# Mutating a minibinder against a DUF4351 domain-containing protein

The target is a DUF4351 domain-containing protein from Candidatus Chloroploca.

Target sequence: MDTFVTSIEELAFAEGVEKGVEKGIEKGIEKGIEQGRHQTLQEVMLRLLPRRCGPLPESVHHHVLALSPEQLLDLSETLLDFTSLDDLQAWLARTGPSA

Starting binder: MSRRDEEEDEILEELIEEFFEFLTAAIRRLRSGSGGPGPPIALRRLRRAWRRFIEYVVDIEVEMRLRRR

Predicted starting complex, target first:
């Protein structure tokens, strides 16, 4: 059994998040801009999706931009399992035509 | 935009990508079951940790953008 996996959610997550949070928080907290999480989530997902799906067709790119913040978070979790563009397209067909 | 602002952006972007790759590999190893515990609980905890991480990083990036104004 690889002990790496059994401690991941507690140690690796805290370590990575702590370093990122420490640097961000040291800049201090100003006021929130509310444009906000949605736009940043879109940007993060569009950066990560190609790492598993390759270049995104324009229609797929637009579909991702149309997702709600909650759908983007759900996608981020499912993306951990993606191996190809087909996986993303199946997910979008199941979820995204909400628009 | 200062050089420090660009360095901070690069650090956060690298952390996001590194953690993404790290968790993806960990989930694959858990699923392959190389003597593993068959752990639906561990997998759920990893996915939840990932979701919380994304929420935190998004909040941090929004805050950093505001400070630059």

All structures and binding changes here come from a computational model of the interface, not from measurements.

## F20K/F22I

F20K/F22I leaves predicted binding about the same. Binder F20 sits against target L48, R51, R52, L79 and L80, whereas lysine finds no steady partner. Position 22 makes no lasting contact either way. The binder also shifts its pose, and the contacts don't explain why the losses cost so little. The starting design remains the baseline.

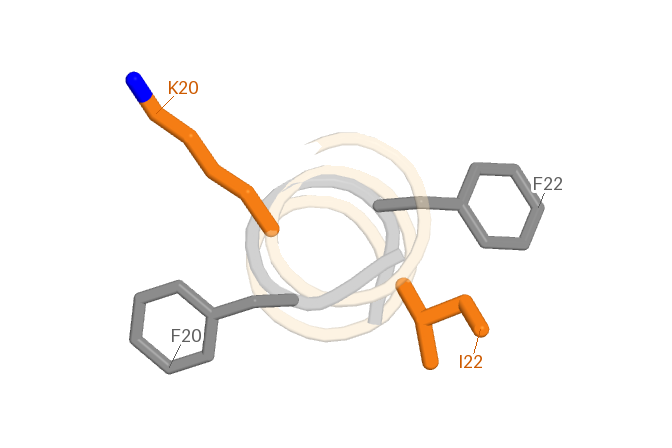
F20K/F22I with the old binder laid onto the new pose and no target residue near enough to draw; close-ups show old side chains in gray, new ones in orange and target residues in blue. These views use one predicted model apiece and draw its polar contacts as dashes; only those that persist from model to model count as bonds in the text.

## R47K/A49G

R47K/A49G is predicted to strengthen binding greatly. On the binder's second helix, K47 keeps arginine's salt bridge to target D81 and trades a hydrogen bond with the target E77 backbone for packing against L80. Lysine may fit this mixed charged and greasy patch better, though A49G, which has no steady contact, could also contribute. Both mutations enter the baseline.

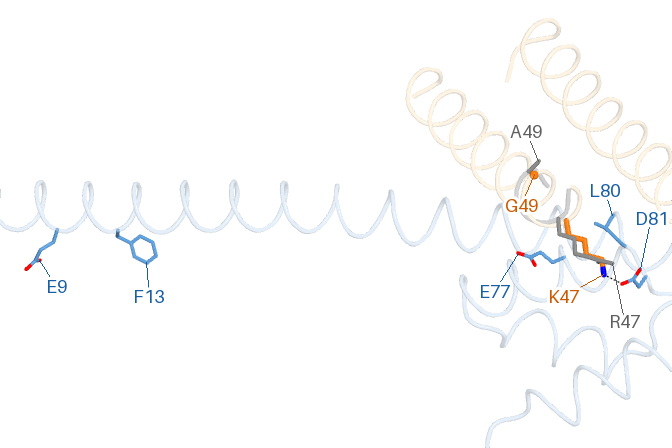
R47K/A49G with target E9, F13, E77, L80 and D81.

## E21Y/R28L

With E21Y/R28L, predicted binding is much weaker. Binder E21, on the first helix, forms salt bridges with target R51 and R52, and tyrosine holds on to neither. R28L removes a positive charge near target R52, which ought to help, so the lost glutamate is the likelier cause.

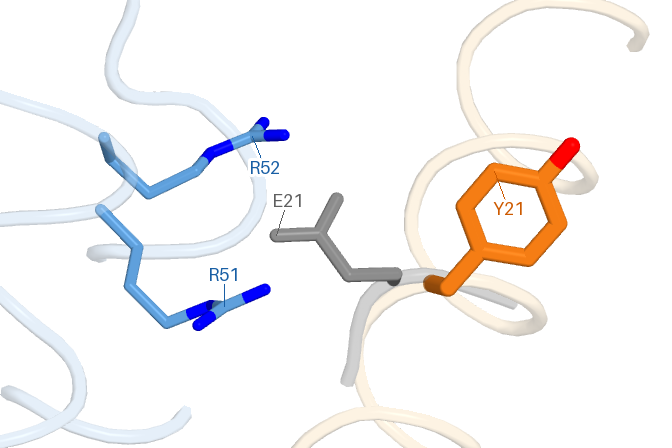
E21Y with target R51 and R52.

## E17D/F20G/E21R/V58A

E17D/F20G/E21R/V58A is computed to be strongly unfavorable. Binder D17 still pairs with target R51 but stops packing against it, G20 leaves the phenylalanine's site nearly empty, and R21 puts a like charge beside that same arginine. Binder A58 retains valine's partners. The damage probably centers on target R51.

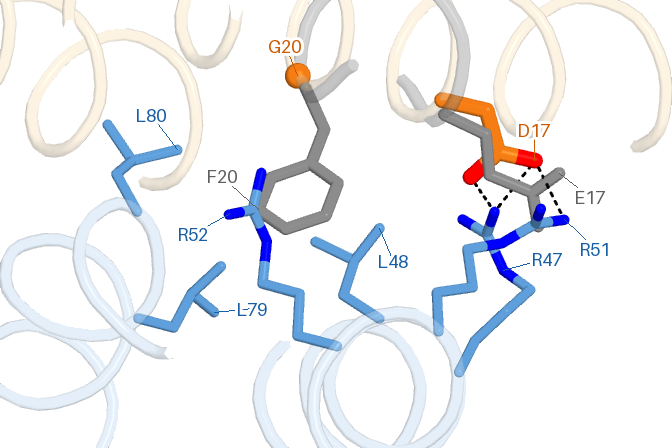
F20G and E17D with target R47, L48, R51, R52, L79 and L80.

## F20L/R28Q/L30V/W50F

F20L/R28Q/L30V/W50F is predicted to weaken binding sharply. Binder L20 reaches only target R51, and neighboring E21 loses its packing there and its bridge to target R52. Binder F50 keeps tryptophan's packing but cannot donate its hydrogen bond to the target S76 backbone. Binder Q28 and V30 have no steady partners. Looser first-helix contact may be responsible, but no mutation is isolated.

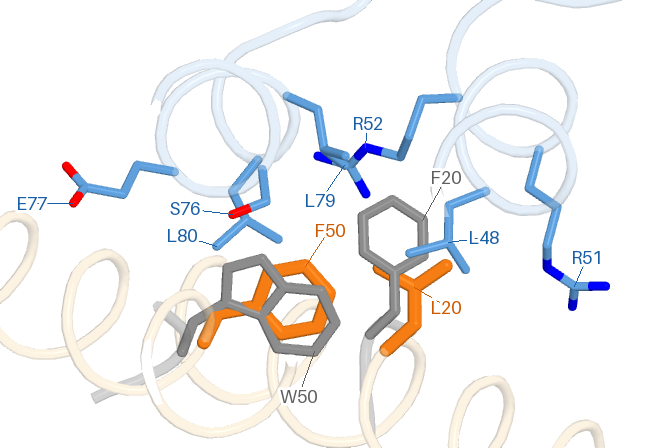
W50F and F20L with target L48, R51, R52, S76, E77, L79 and L80.

## L23H/T24V/W50F/E55L

Predicted binding is stronger with L23H/T24V/W50F/E55L. Binder H23 rests on target L80, which leucine only grazed. V24 and F50 give up hydrogen bonds but preserve their packing, also partly on L80. Binder L55 offers target L73 a nonpolar partner, and binder R48 gains a salt bridge to target E77. Better coverage of the target's leucines plausibly explains the gain. This variant becomes the baseline.

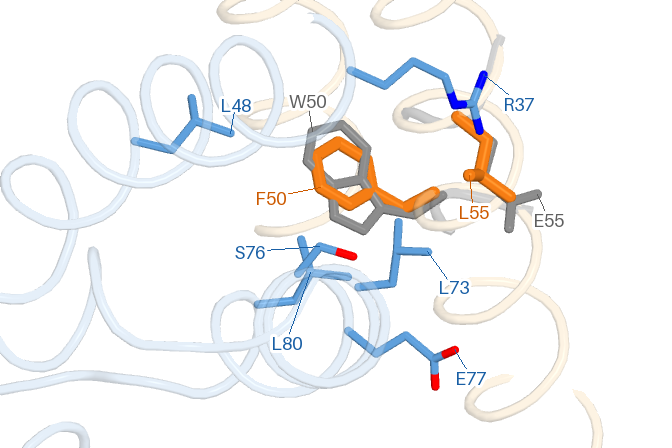
W50F and E55L with target R37, L48, L73, S76, E77 and L80.

## E21A/E61P

E21A/E61P makes predicted binding far weaker. Alanine abandons the salt bridge and packing with target R51. Proline hardly reaches target T40, where binder E61 rested, and may distort the second helix because it lacks a backbone NH.

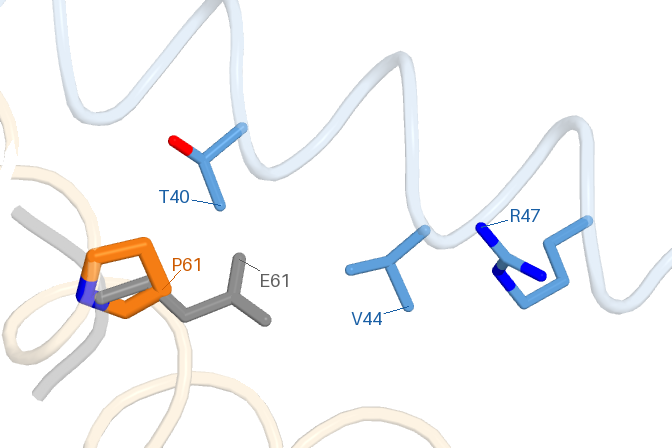
E61P with target T40, V44 and R47.

## I54F/D59Y

I54F/D59Y is computed to be highly unfavorable. Binder I54 touches only target M45, while phenylalanine also reaches L41, V44, L48, L73 and S76. However, Y59 forfeits the salt bridge to target R37, and binder E13, V24 and L66 lose packing. The ring may wedge the partners apart, or the lost charge pair may outweigh it.

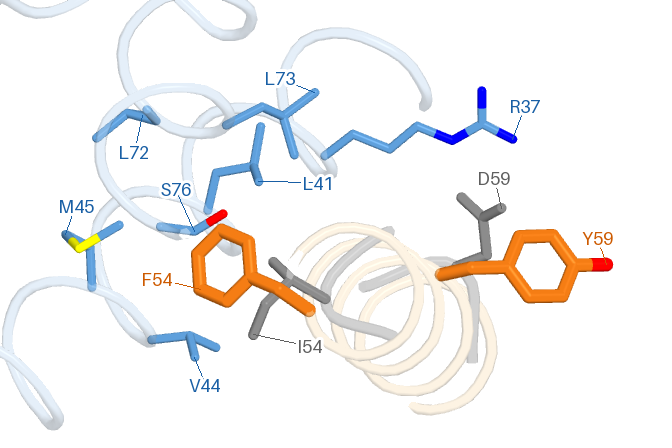
I54F and D59Y with target R37, L41, V44, M45, L72, L73 and S76.

## E21D/F50Y

For E21D/F50Y, predicted binding is again much weaker. The shorter binder D21 still bridges to target R51 but no longer lies against it. Binder Y50 hydrogen-bonds to the target S76 backbone and contacts E77, at the expense of L48, while binder K47 comes off target L80. The new polar contact apparently cannot repay the lost packing.

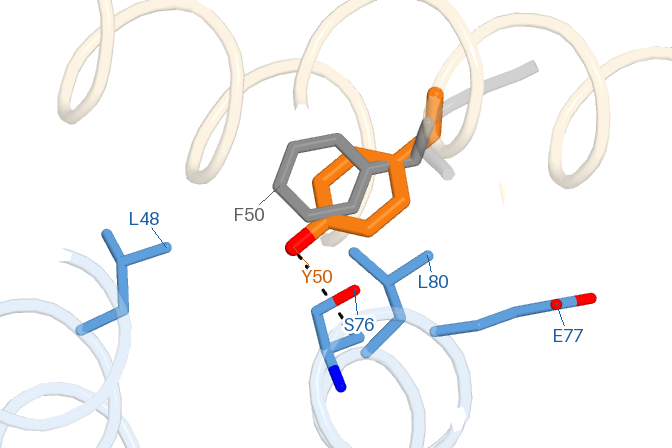
F50Y with target L48, S76, E77 and L80.

## E17T/R65Q

E17T/R65Q is computed to be roughly neutral. Binder T17 still touches target R51 but loses the salt bridges to target R47 and R51. Binder Q65 drops arginine's links to target T40 and E43. These polar contacts seem dispensable, perhaps because water competes for them. The baseline is unchanged.

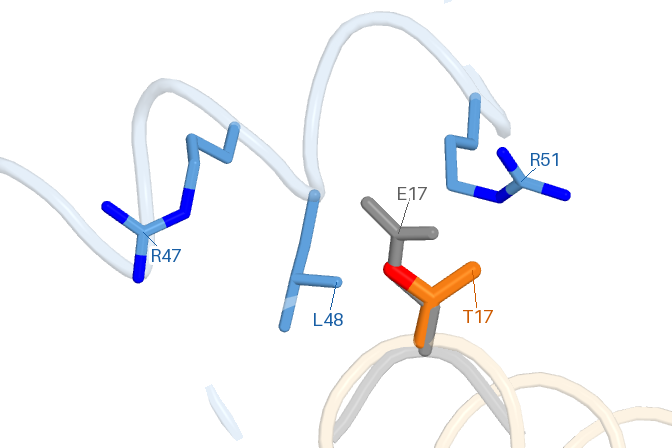
E17T with target R47, L48 and R51.

## E13M/F50L/R51K/E61R

E13M/F50L/R51K/E61R is predicted to weaken binding substantially. Binder M13 exchanges its bridge to target R47 for packing on V44, and R61 gains a bridge to target E43. Meanwhile, binder L50 holds only target L80, and K51 pairs only with E77, where arginine also engaged E70 and D74. The losses at 50 and 51 are the likeliest explanation.

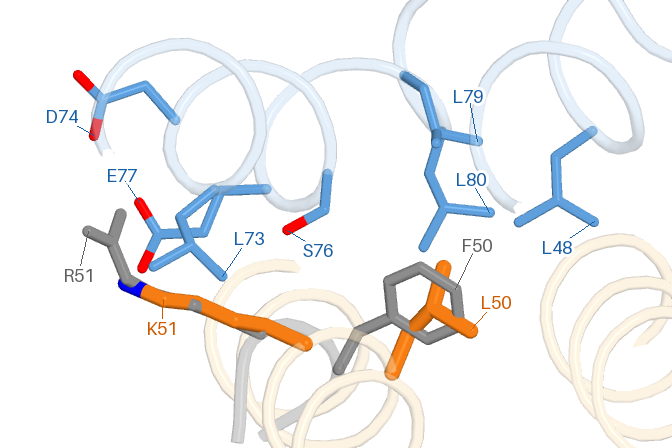
R51K and F50L with target L48, L73, D74, S76, E77, L79 and L80.

## E17A/I27M/K47A/F50L

E17A/I27M/K47A/F50L is computed to be very unfavorable, and no reliable bound arrangement emerges. New contacts therefore cannot be read. In the baseline, binder I27, K47 and F50 all lean on target L80, with K47 bridging to D81 and E17 to target R47 and R51. Disturbing so much around L80 may undo the docking.

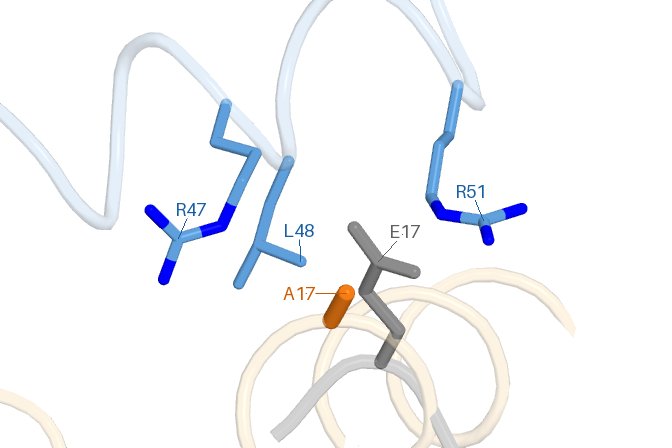
E17A laid onto the baseline's pose, with target R47, L48 and R51.

## R31E/V62A

Predicted binding is far weaker with R31E/V62A. Reversing the charge at binder position 31 turns a salt bridge with target D81 into a like-charge encounter. Binder A62 still touches target R37 as valine did, so repulsion is the more probable cause.

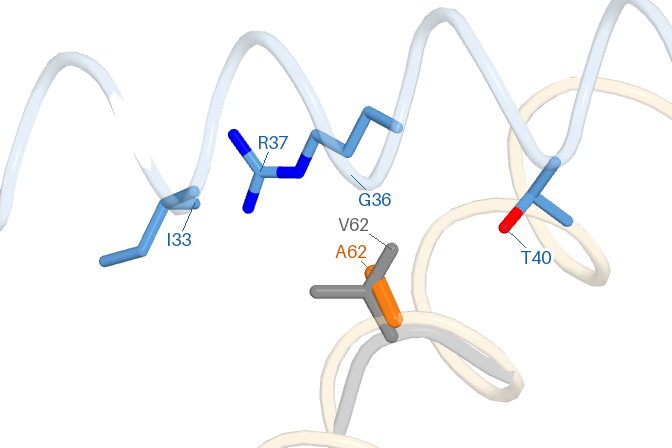
V62A with target I33, G36, R37 and T40.

## E13Y/E61L

E13Y/E61L is predicted to strengthen binding. Binder Y13 keeps contact with target R47, adds packing on V44 and hydrogen-bonds to E43, while binder E10 takes over the salt bridge to that arginine. Binder L61 stays on target T40 without bringing a negative charge near E43. Both plausibly suit this partly nonpolar stretch, and both join the baseline.

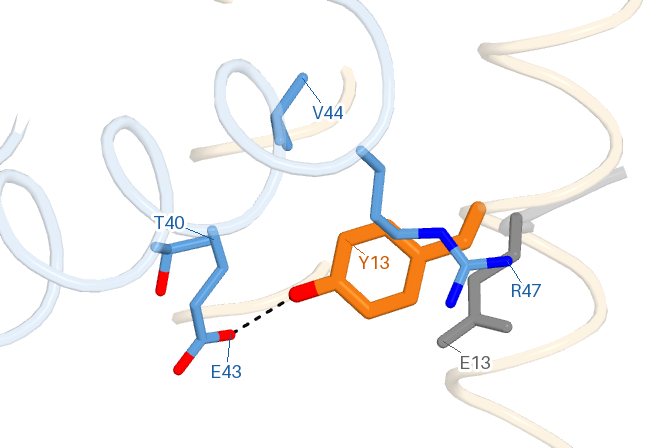
E13Y with target T40, E43, V44 and R47.

## F20L/I27V

With F20L/I27V, predicted binding is essentially unchanged. This time binder L20 keeps phenylalanine's partners except target L80, which binder V27 still covers as isoleucine did. Leucine thus appears tolerable in this setting, but the mutations are not kept.

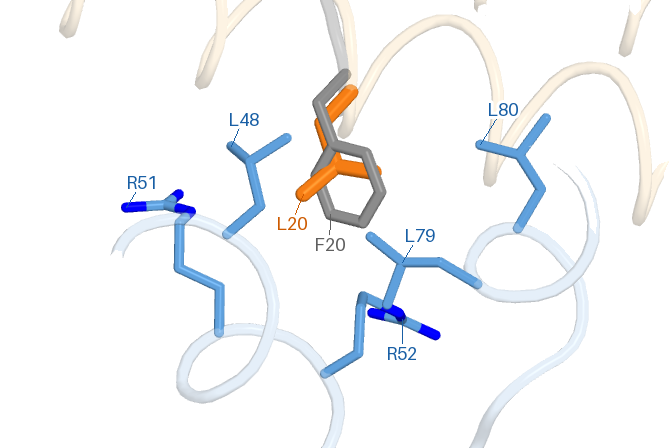
F20L with target L48, R51, R52, L79 and L80.

## R48K/R51L/L55E/D59Y

R48K/R51L/L55E/D59Y is computed to be unfavorable. Binder L51 retains packing on target L73 but cannot pair with E70, D74 or E77. Binder E55 scarcely reaches L73, and Y59 loses target R37. Binder position 48 only brushes target E77 before and after. Lost charge pairing probably contributes.

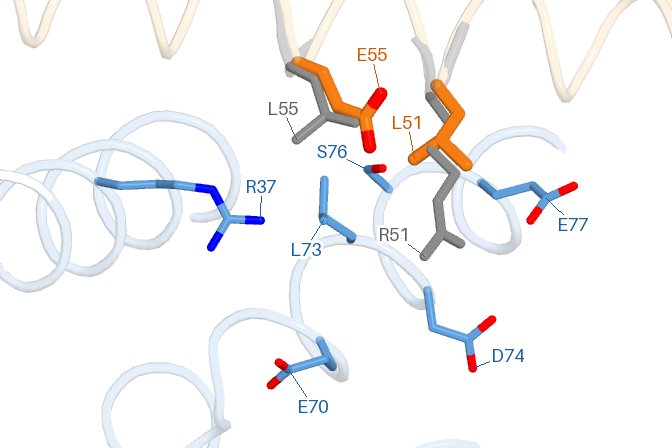
R51L and L55E with target R37, E70, L73, D74, S76 and E77.

## What this target wants

The best design combines R47K/A49G, L23H/T24V/W50F/E55L and E13Y/E61L. Its modelled interface is confident, and its predicted binding is far stronger than the starting design's.

Final binder: MSRRDEEEDEILYELIEEFFEFHVAAIRRLRSGSGGPGPPIALRRLKRGFRRFILYVVDILVEMRLRRR

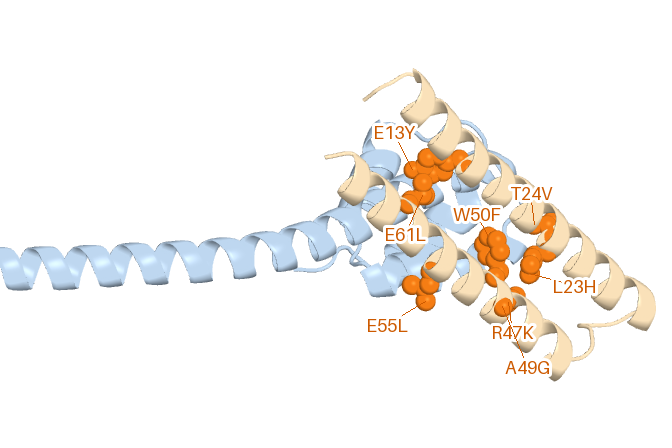
The final complex, with the target in pale blue, the binder in pale orange and side chains that differ from the start as orange spheres.

Mutations always came in groups, so individual preferences are inferences. The predictions favor covering target L48 and L80 with binder F50 and F20 (leucine can sometimes serve at 20), supported around L80 by H23, V24, I27 and K47. They also favor binder leucines at 55 and 61, against target L73 and T40, and tyrosine at 13, over target V44.

Around that packing, they favor matched charges: binder E21 for target R51, binder R31 and K47 for target D81, binder R51 for target E70, D74 and E77, and binder D59 for target R37. The charges on binder E17 and R65 look less important.

The predictions argue against replacing binder E21, even with aspartate, and against placing like charges by target R51 or D81. Glycine at binder position 20, leucine or tyrosine at 50, phenylalanine at 54 and proline at 61 also appear only in variants with weaker predicted binding.